# Mutating a nanobody against a Clostridioides difficile sigma factor

The site on this Clostridioides difficile sigma factor posed a problem of mixed chemistry. Its largely helical surface placed aromatic and aliphatic side chains among amides and charges of both signs, so a binder had to cover greasy patches without stranding the polar groups beside them.

The target sequence was: MDKNKMLKTLVRKAQSGDELAFNDILNVLDKEIKINASIYAKYLEGIFEKDDLIAEAQAGLWKSIMNYKIEIEYVSAYFQKVIKNNILRLVNKSKTQKFTNEILVLNK

The starting nanobody was: QVQLVESGGGLVQAGGSLRLSCAASGSIFEDLYLGWYRQAPGKQREVVATSFGGGDTYYADSVKGRFTISRDNDKNTVDLQMNNLKPEDTADYYCRAMERRPSGRYGFYWGQGTQVTVSS

Modelled complex:
């Protein structure tokens, strides 16, 4: 079964409350999640750990699974975008915190 | 272990309102993803509403605009306000929690359920 067909099946099960389905989706996407988290984690040392980025991607995937529409033909590509975008959102949030701290230092 | 206790079910007339509450214990409440599911007699269980923890929510199409999910971090409860109830809303309603474990896998916990009957 190709990855896209497998993910579509698991999404339907997860939407209906199948407890194993979400964890199975995470297993299917494990490499993509870990690769993206590793890329950005070293730029965020001291603010976020790699697992924080993984957790953020997983939270985004769960939200996207519940909102999934059958019209999304290439669900694997869609979820890969969700992974990247949710990690980047956390990265951008950390830049805002650094900027806020820099303003406080400059105003002294 | 997460423990969930539902309350607030009962008999209500069509067009009426009911508020379900789910008390959660055994974990940090703010770390839980919480939702409501229902199962009508002879039907498969279905999602009603989900709270994602950041203020984002999901509602099944059949309940959008009528049901509202909300959290109370002070009481450690997740509530389902059900307005304009219809006979087709008659079901057992279940609270579900989803908790991220240290392994990176998710655990799932269900309450015992509370029955809602909507009379015509």
């Amino acid at each position: 079964m190709d990855k896209n067909k497998m993910l579509k099946t698991l999404v339907r099960k997860a939407q209906s409350g199948d407890e194993l389905a979400f964890n199975d989706i995470l297993n299917v996407l494990d490499k993509e999640i870990k690769i993206n988290a590793s890329i950005y984690a070293k730029y965020l040392e001291g603010i976020f750990e790699k697992d924080d980025l993984i957790a953020e991607a997983q939270a985004g995937l769960w939200k996207s699974i519940m909102n999934y529409k059958i019209e999304i033909e290439y669900v694997s590509a869609y979820f890969q975008k969700v992974i990247k975008n949710n990690i980047l959102r956390l990265v951008n949030k950390s830049k805002t915190q650094k900027f806020t701290n820099e303003i406080l230092v400059l105003n002294k | 272990q997460v423990q969930l206790v539902e309350s607030g079910g009962g008999l209500v007339q069509a067009g009426g309102s009911l508020r379900l509450s789910c008390a959660a214990s055994g974990s940090i409440f703010e770390d839980l993803y919480l939702g409501w599911y229902r199962q009508a007699p002879g039907k498969q269980r279905e999602v009603v509403a989900t709270s994602f923890g950041g203020g984002d929510t999901y509602y099944a199409d059949s309940v959008k605009g009528r049901f509202t999910i909300s959290r109370d971090n002070d009481k450690n409860t997740v509530d389902l306000q059900m307005n304009n109830l219809k006979p087709e809303d008659t079901a057992d309603y279940y609270c579900r929690a989803m908790e991220r474990r240290p392994s990176g896998r998710y655990g799932f916990y269900w309450g015992q359920g509370t029955q809602v009957t909507v009379s015509s």

All structures and binding effects described here were computed, and none was measured. Residues are numbered sequentially along each chain, not by an antibody scheme. Each candidate carried one mutation in the nanobody and was compared with the parent sequence, the best design up to that point.

## Phe108Leu

The Phe108Leu variant was predicted to underperform the parent sequence by a wide margin. In the parent, this CDR3 phenylalanine lay against the target's Glu19 and Phe22; with leucine, no reliable complex emerged. Leucine is hydrophobic but smaller and not flat, which suggested that this patch needed the broad face of a ring.

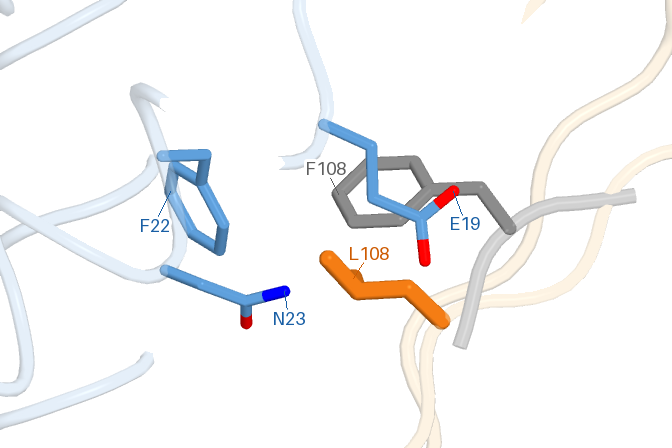
Phe108Leu beside target Glu19, Phe22 and Asn23, with the old side chain gray, the new one orange and target residues blue, as in all the close-ups. Dashes in these pictures mark polar contacts in a single prediction; some don't hold up in repeat predictions, and the text doesn't count them.

## Arg100Tyr

Binding was modelled for Arg100Tyr, which hurt it badly. Arg100, in CDR3, had formed a salt bridge with the target's Asp51, rested against Ala55 and hydrogen-bonded to Gln58. The tyrosine candidate could not be placed on the target with confidence, plausibly because a neutral, rigid ring could replace neither arginine's charge nor its reach.

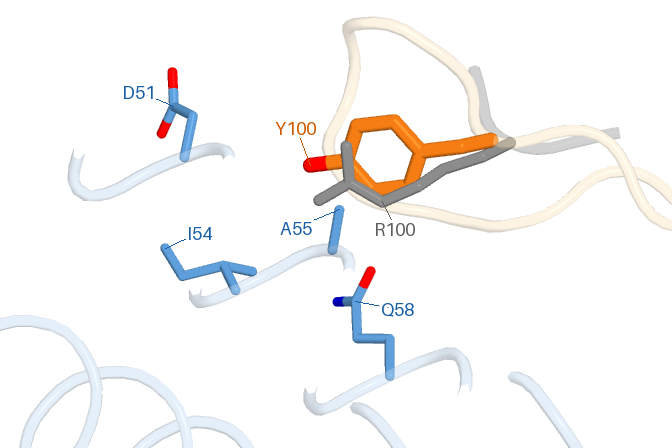
Arg100Tyr with target Asp51, Ile54, Ala55 and Gln58.

## Gly104His

For Gly104His, the predicted binding outlook was negative. This CDR3 glycine had hydrogen-bonded through its backbone to the target's Gln58. Histidine kept that bond, added one to Asp51 and touched Ile54. Elsewhere, the nanobody's Tyr58 bonded to the backbone of target Met66 and its Asp61 paired with target Lys69, while its Phe52 lost Met66. The added contacts did not pay off, perhaps because the loop depended on backbone angles that favor glycine.

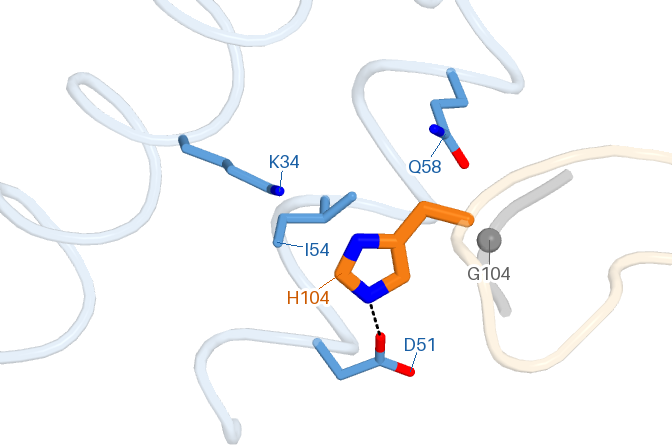
Gly104His with target Lys34, Asp51, Ile54 and Gln58.

## Arg105Pro

The Arg105Pro variant's predicted affinity sank far below that of the parent sequence. Arg105, in CDR3, had lain along the target's Asn23 and hydrogen-bonded to Asn27, whereas proline gave no dependable binding pose. Its short ring offered little reach toward Asn23 and may also have constrained the loop's backbone.

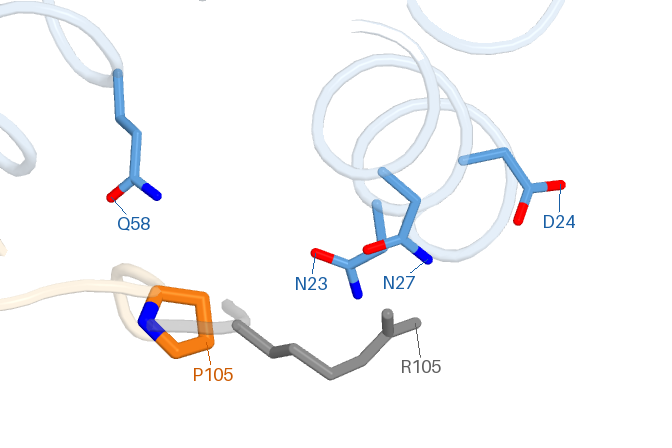
Arg105Pro with target Asn23, Asp24, Asn27 and Gln58.

## Arg100Lys

The Arg100Lys variant fell far short of the parent sequence in predicted binding. Arginine's contacts with the target's Asp51, Ala55 and Gln58 gave way to an uncertain pose, even though lysine kept the positive charge. The likely distinction was geometric: arginine's flat guanidinium group can donate hydrogen bonds to separated partners, which lysine's compact amine does less readily.

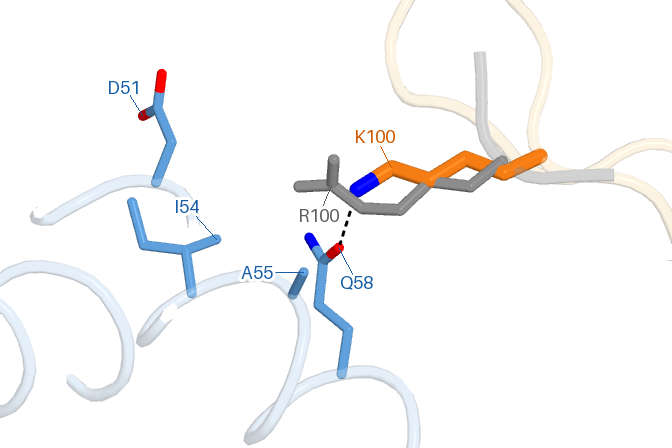
Arg100Lys with target Asp51, Ile54, Ala55 and Gln58.

## Gly104Ser

Gly104Ser was evaluated and was predicted to weaken binding severely. Where glycine had made a backbone hydrogen bond to the target's Gln58, serine left no trustworthy complex to inspect. Since both a small and a large side chain had fared poorly, glycine's conformational freedom seemed more relevant than size alone.

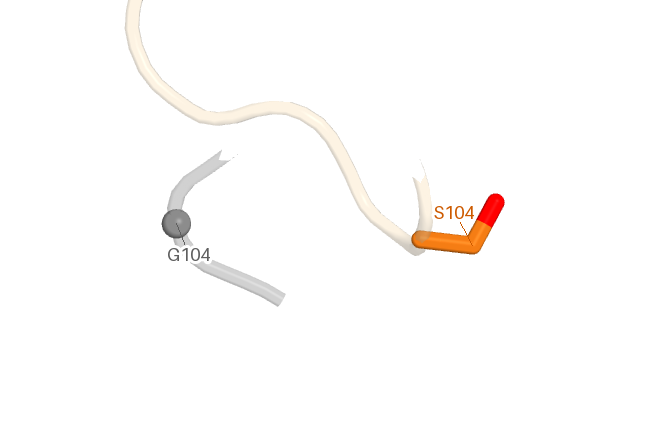
Gly104Ser laid onto the parent's pose, with no target residue close enough to be drawn.

## Arg105Ser

The computed outlook for Arg105Ser was strongly negative. Serine only grazed the target's Asn23 and lost arginine's hydrogen bond to Asn27. As with Gly104His, the nanobody's Tyr58 bonded to target Met66, its Asp61 paired with target Lys69, and its Phe52 lost Met66. Like proline, serine was probably too short to cover Asn23.

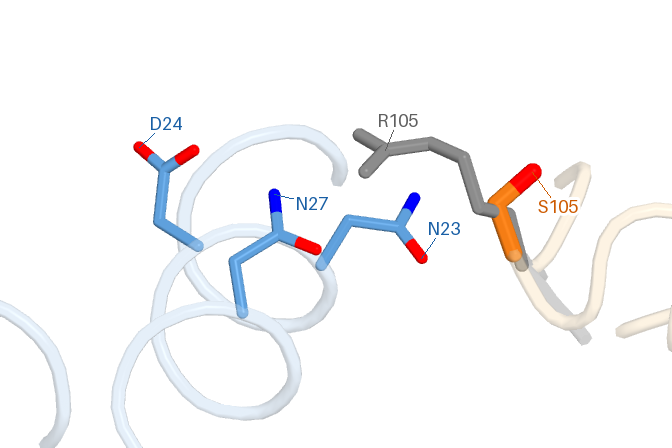
Arg105Ser with target Asn23, Asp24 and Asn27.

## Gly107Ser

With Gly107Ser, predicted affinity rose above that of the parent sequence. Neither residue at this CDR3 position held a steady contact with the target. A salt bridge appeared between the nanobody's Asp61 and the target's Lys69, but it had also appeared in poorer candidates and was a weak explanation. Serine may instead have steadied the loop between the nanobody's Tyr106 and Phe108. This candidate became the parent sequence.

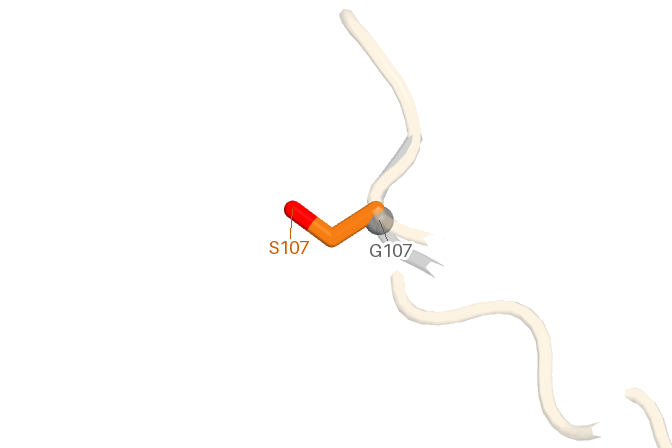
Gly107Ser, with no target residue close enough to be drawn.

## Arg101Leu

The Arg101Leu variant paralleled the parent sequence in predicted binding. Neither side chain at this CDR3 position engaged the target consistently, which probably explained the tolerance. The nanobody's Arg96 gained contact with target Gly17, and its Tyr106 recovered a hydrogen bond to target Gln58 that the new parent lacked, without net benefit. Arg101 was retained.

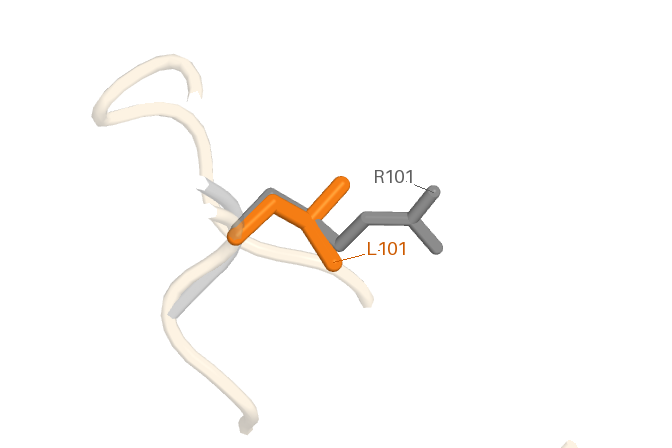
Arg101Leu, with no target residue close enough to be drawn.

## Arg100Lys alongside Ser107

Arg100Lys was evaluated again, now on the Ser107 parent, and greatly hurt predicted binding. This time the contacts could be read: lysine kept the hydrogen bond to the target's Gln58 but lost Asp51 and Ala55. The nanobody's Gly104 bond and Tyr106 packing with Gln58 also disappeared, as did its Asp56 packing with target Lys63. New contacts from its Thr50 to target Trp62, and from its Phe108 to target Gly17 and Glu19, did not compensate. Arginine appeared to organize its neighbors as well as supply charge.

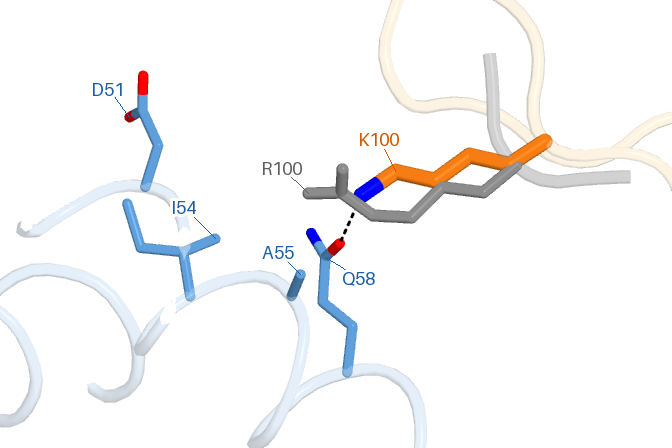
Arg100Lys in the Ser107 parent, with target Asp51, Ile54, Ala55 and Gln58.

## Tyr58Thr

For Tyr58Thr, the expected effect on binding was neutral. The CDR2 tyrosine had touched the target's Met66 and Asn67, and threonine kept only Asn67. Meanwhile the nanobody's Tyr106 bonded to target Gln58 and its Phe108 reached target Trp62. Either these gains offset the loss or the ring had contributed little. The parent sequence stayed unchanged.

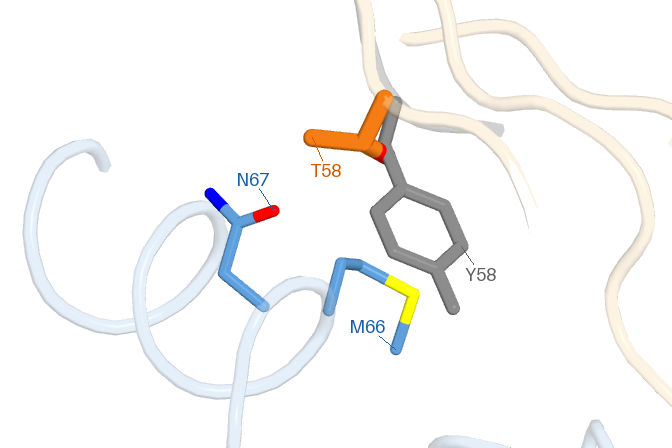
Tyr58Thr with target Met66 and Asn67.

## Thr50Arg

Predicted affinity for Thr50Arg dropped far below the parent's. Thr50, in CDR2, had only brushed the target's Trp62 and Met66, yet arginine left the complex without a credible pose. A long, charged side chain probably could not fit beside these hydrophobic residues. Light contact did not necessarily mean spare room.

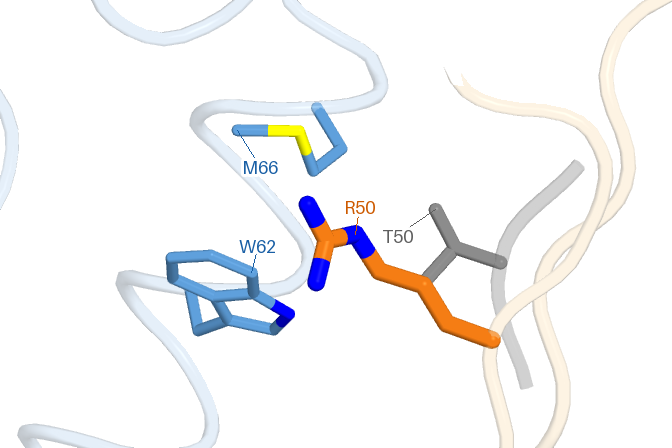
Thr50Arg with target Trp62 and Met66.

## Tyr106Arg

The Tyr106Arg variant was predicted to bind far less well than the parent sequence. This CDR3 tyrosine had nestled against the target's Phe22, Leu26 and Gln58, with a backbone hydrogen bond to Asn23. Arginine touched Gln58 and bonded to it and to the Ala55 backbone, but gave up the rest. The nanobody's Met98 also lost target Phe22, and its Arg100 lost target Asp51 and Ala55, although its Phe108 gained target Trp62. A charged chain seemed a poor fit for this partly hydrophobic hollow.

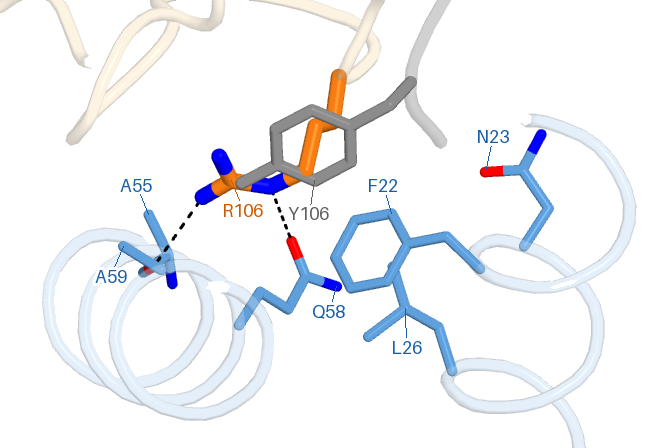
Tyr106Arg with target Phe22, Asn23, Leu26, Ala55, Gln58 and Ala59.

## Tyr106Phe

Binding was computed for Tyr106Phe, which impaired it heavily. Phenylalanine preserved the packing against the target's Phe22, Leu26 and Gln58 and the backbone bond to Asn23, and the nanobody's Val47 gained target Met66. These contacts did not explain the drop. The missing hydroxyl was the natural suspect, since Tyr106 bonded to Gln58 in several related models, though not steadily in this parent. Together with the arginine result, this suggested a need for both the ring and its polar tip.

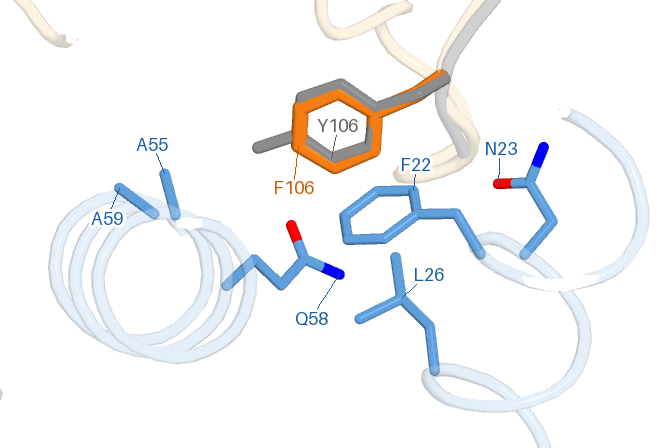
Tyr106Phe with target Phe22, Asn23, Leu26, Ala55, Gln58 and Ala59.

## Glu99Lys

The predicted outlook for Glu99Lys was positive. Neither glutamate nor lysine at this CDR3 position made steady contact with the target, so contacts offered no explanation. Reversing the charge might have eased the approach to acidic target residues such as Glu19 and Asp51, or altered the loop's own conformation. Lys99 joined Ser107 in the parent sequence.

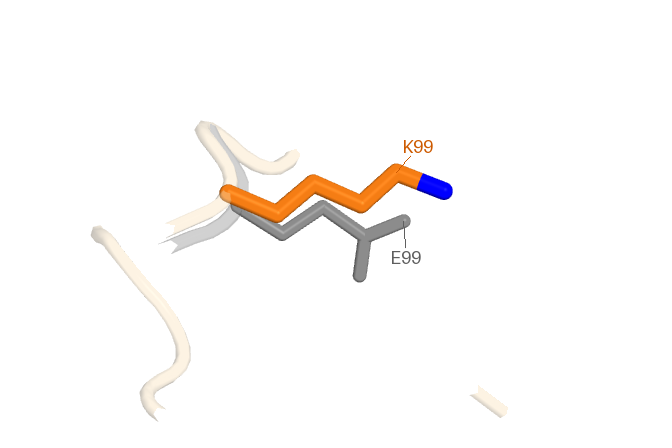
Glu99Lys, with no target residue close enough to be drawn.

## Phe52Leu

The Phe52Leu variant's computed affinity slipped below that of the parent sequence. The CDR2 phenylalanine had spanned the target's Trp62, Lys63 and Met66, whereas leucine reached only Trp62. A new hydrogen bond from the nanobody's Tyr58 to the backbone of target Met66 did not make up the difference. The ring's breadth probably mattered here.

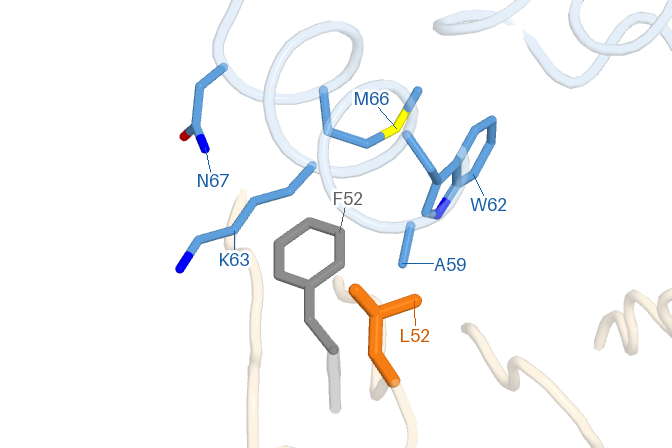
Phe52Leu with target Ala59, Trp62, Lys63, Met66 and Asn67.

## Tyr33Asp

The Tyr33Asp variant outperformed the parent sequence in predicted binding. In that parent, the CDR1 tyrosine rested against the target's Ala59. Aspartate instead touched Trp62 and hydrogen-bonded to it, presumably through the indole NH, a natural donor for a carboxylate. The nanobody's Phe108 gained contact with Trp62 as its Arg96 lost it, and its Lys64 came near the like-charged target Lys69. Satisfying the tryptophan's polar edge may have outweighed that repulsion. Asp33 was carried forward.

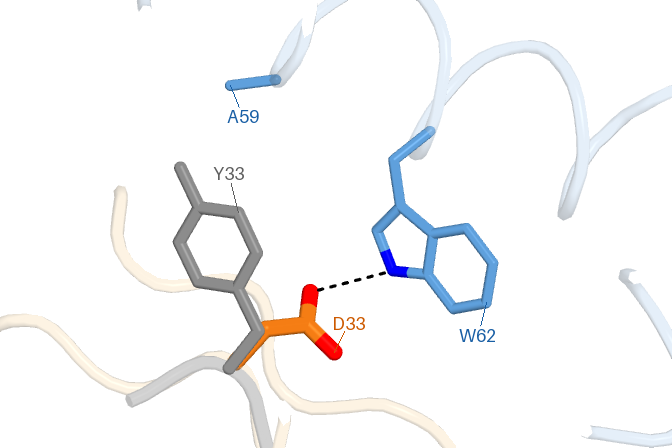
Tyr33Asp with target Ala59 and Trp62.

## Arg105Leu

When Arg105Leu was evaluated, it neither helped nor hurt predicted binding. In this parent, arginine lay against the target's Asn23 without its earlier bond to Asn27. Leucine kept Asn23 and added Leu26. Set beside proline and serine, which had been tried on the starting sequence, this suggested that sufficient bulk mattered more than charge. The parent kept Arg105.

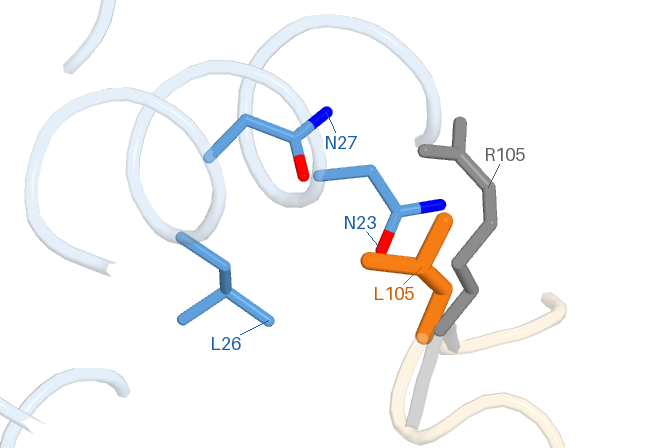
Arg105Leu with target Asn23, Leu26 and Asn27.

## Asp56Thr

The modelled outlook for Asp56Thr was neutral. The CDR2 aspartate had lain against the target's Lys63 and formed a salt bridge with it, while threonine made only glancing contact. The nanobody's Lys64 was also no longer close to target Lys69. That relief may have balanced the loss, or the salt bridge may have been worth little in competition with water. Asp56 was kept.

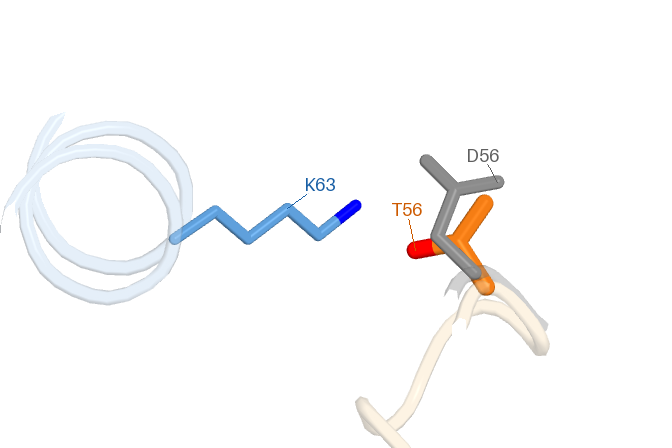
Asp56Thr with target Lys63.

## The resulting design

The best design combined Gly107Ser, Glu99Lys and Tyr33Asp. It was predicted to bind far better than the starting nanobody, and its interface was modelled with confidence.

Its sequence was: QVQLVESGGGLVQAGGSLRLSCAASGSIFEDLDLGWYRQAPGKQREVVATSFGGGDTYYADSVKGRFTISRDNDKNTVDLQMNNLKPEDTADYYCRAMKRRPSGRYSFYWGQGTQVTVSS

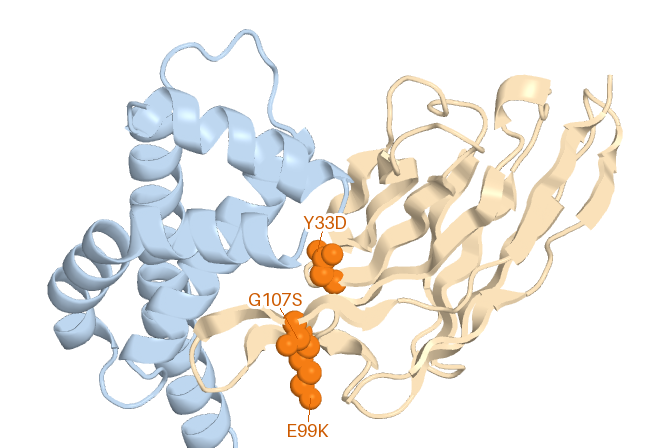
The whole final complex, with the target pale blue, the nanobody pale orange and side chains that differ from the start as orange spheres.

## What this target wanted from a binder

The predictions favored an interface carried mainly by CDR3. They called for arginine at nanobody position 100 to link the target's Asp51 and Gln58, glycine at 104 for a backbone bond to Gln58, and tyrosine at 106 against Phe22, Leu26 and Gln58. Position 105 suited a side chain large enough to cover target Asn23, whether arginine or leucine.

They also favored phenylalanine at nanobody positions 108 and 52, the first over the target's Glu19, Phe22 and Trp62, the second across Trp62, Lys63 and Met66. Aspartate at 33 gave target Trp62 a hydrogen-bond partner. Serine at 107 and lysine at 99 were preferred without steady target contact, while positions 56, 58 and 101 tolerated the substitutions tried.

The predictions argued against a bulky charge at nanobody position 50, a side chain at 104, short residues at 105 and charge in place of the ring at 106. They also warned against seemingly conservative swaps at the main contacts: lysine for Arg100, phenylalanine for Tyr106, and leucine for Phe52 or Phe108.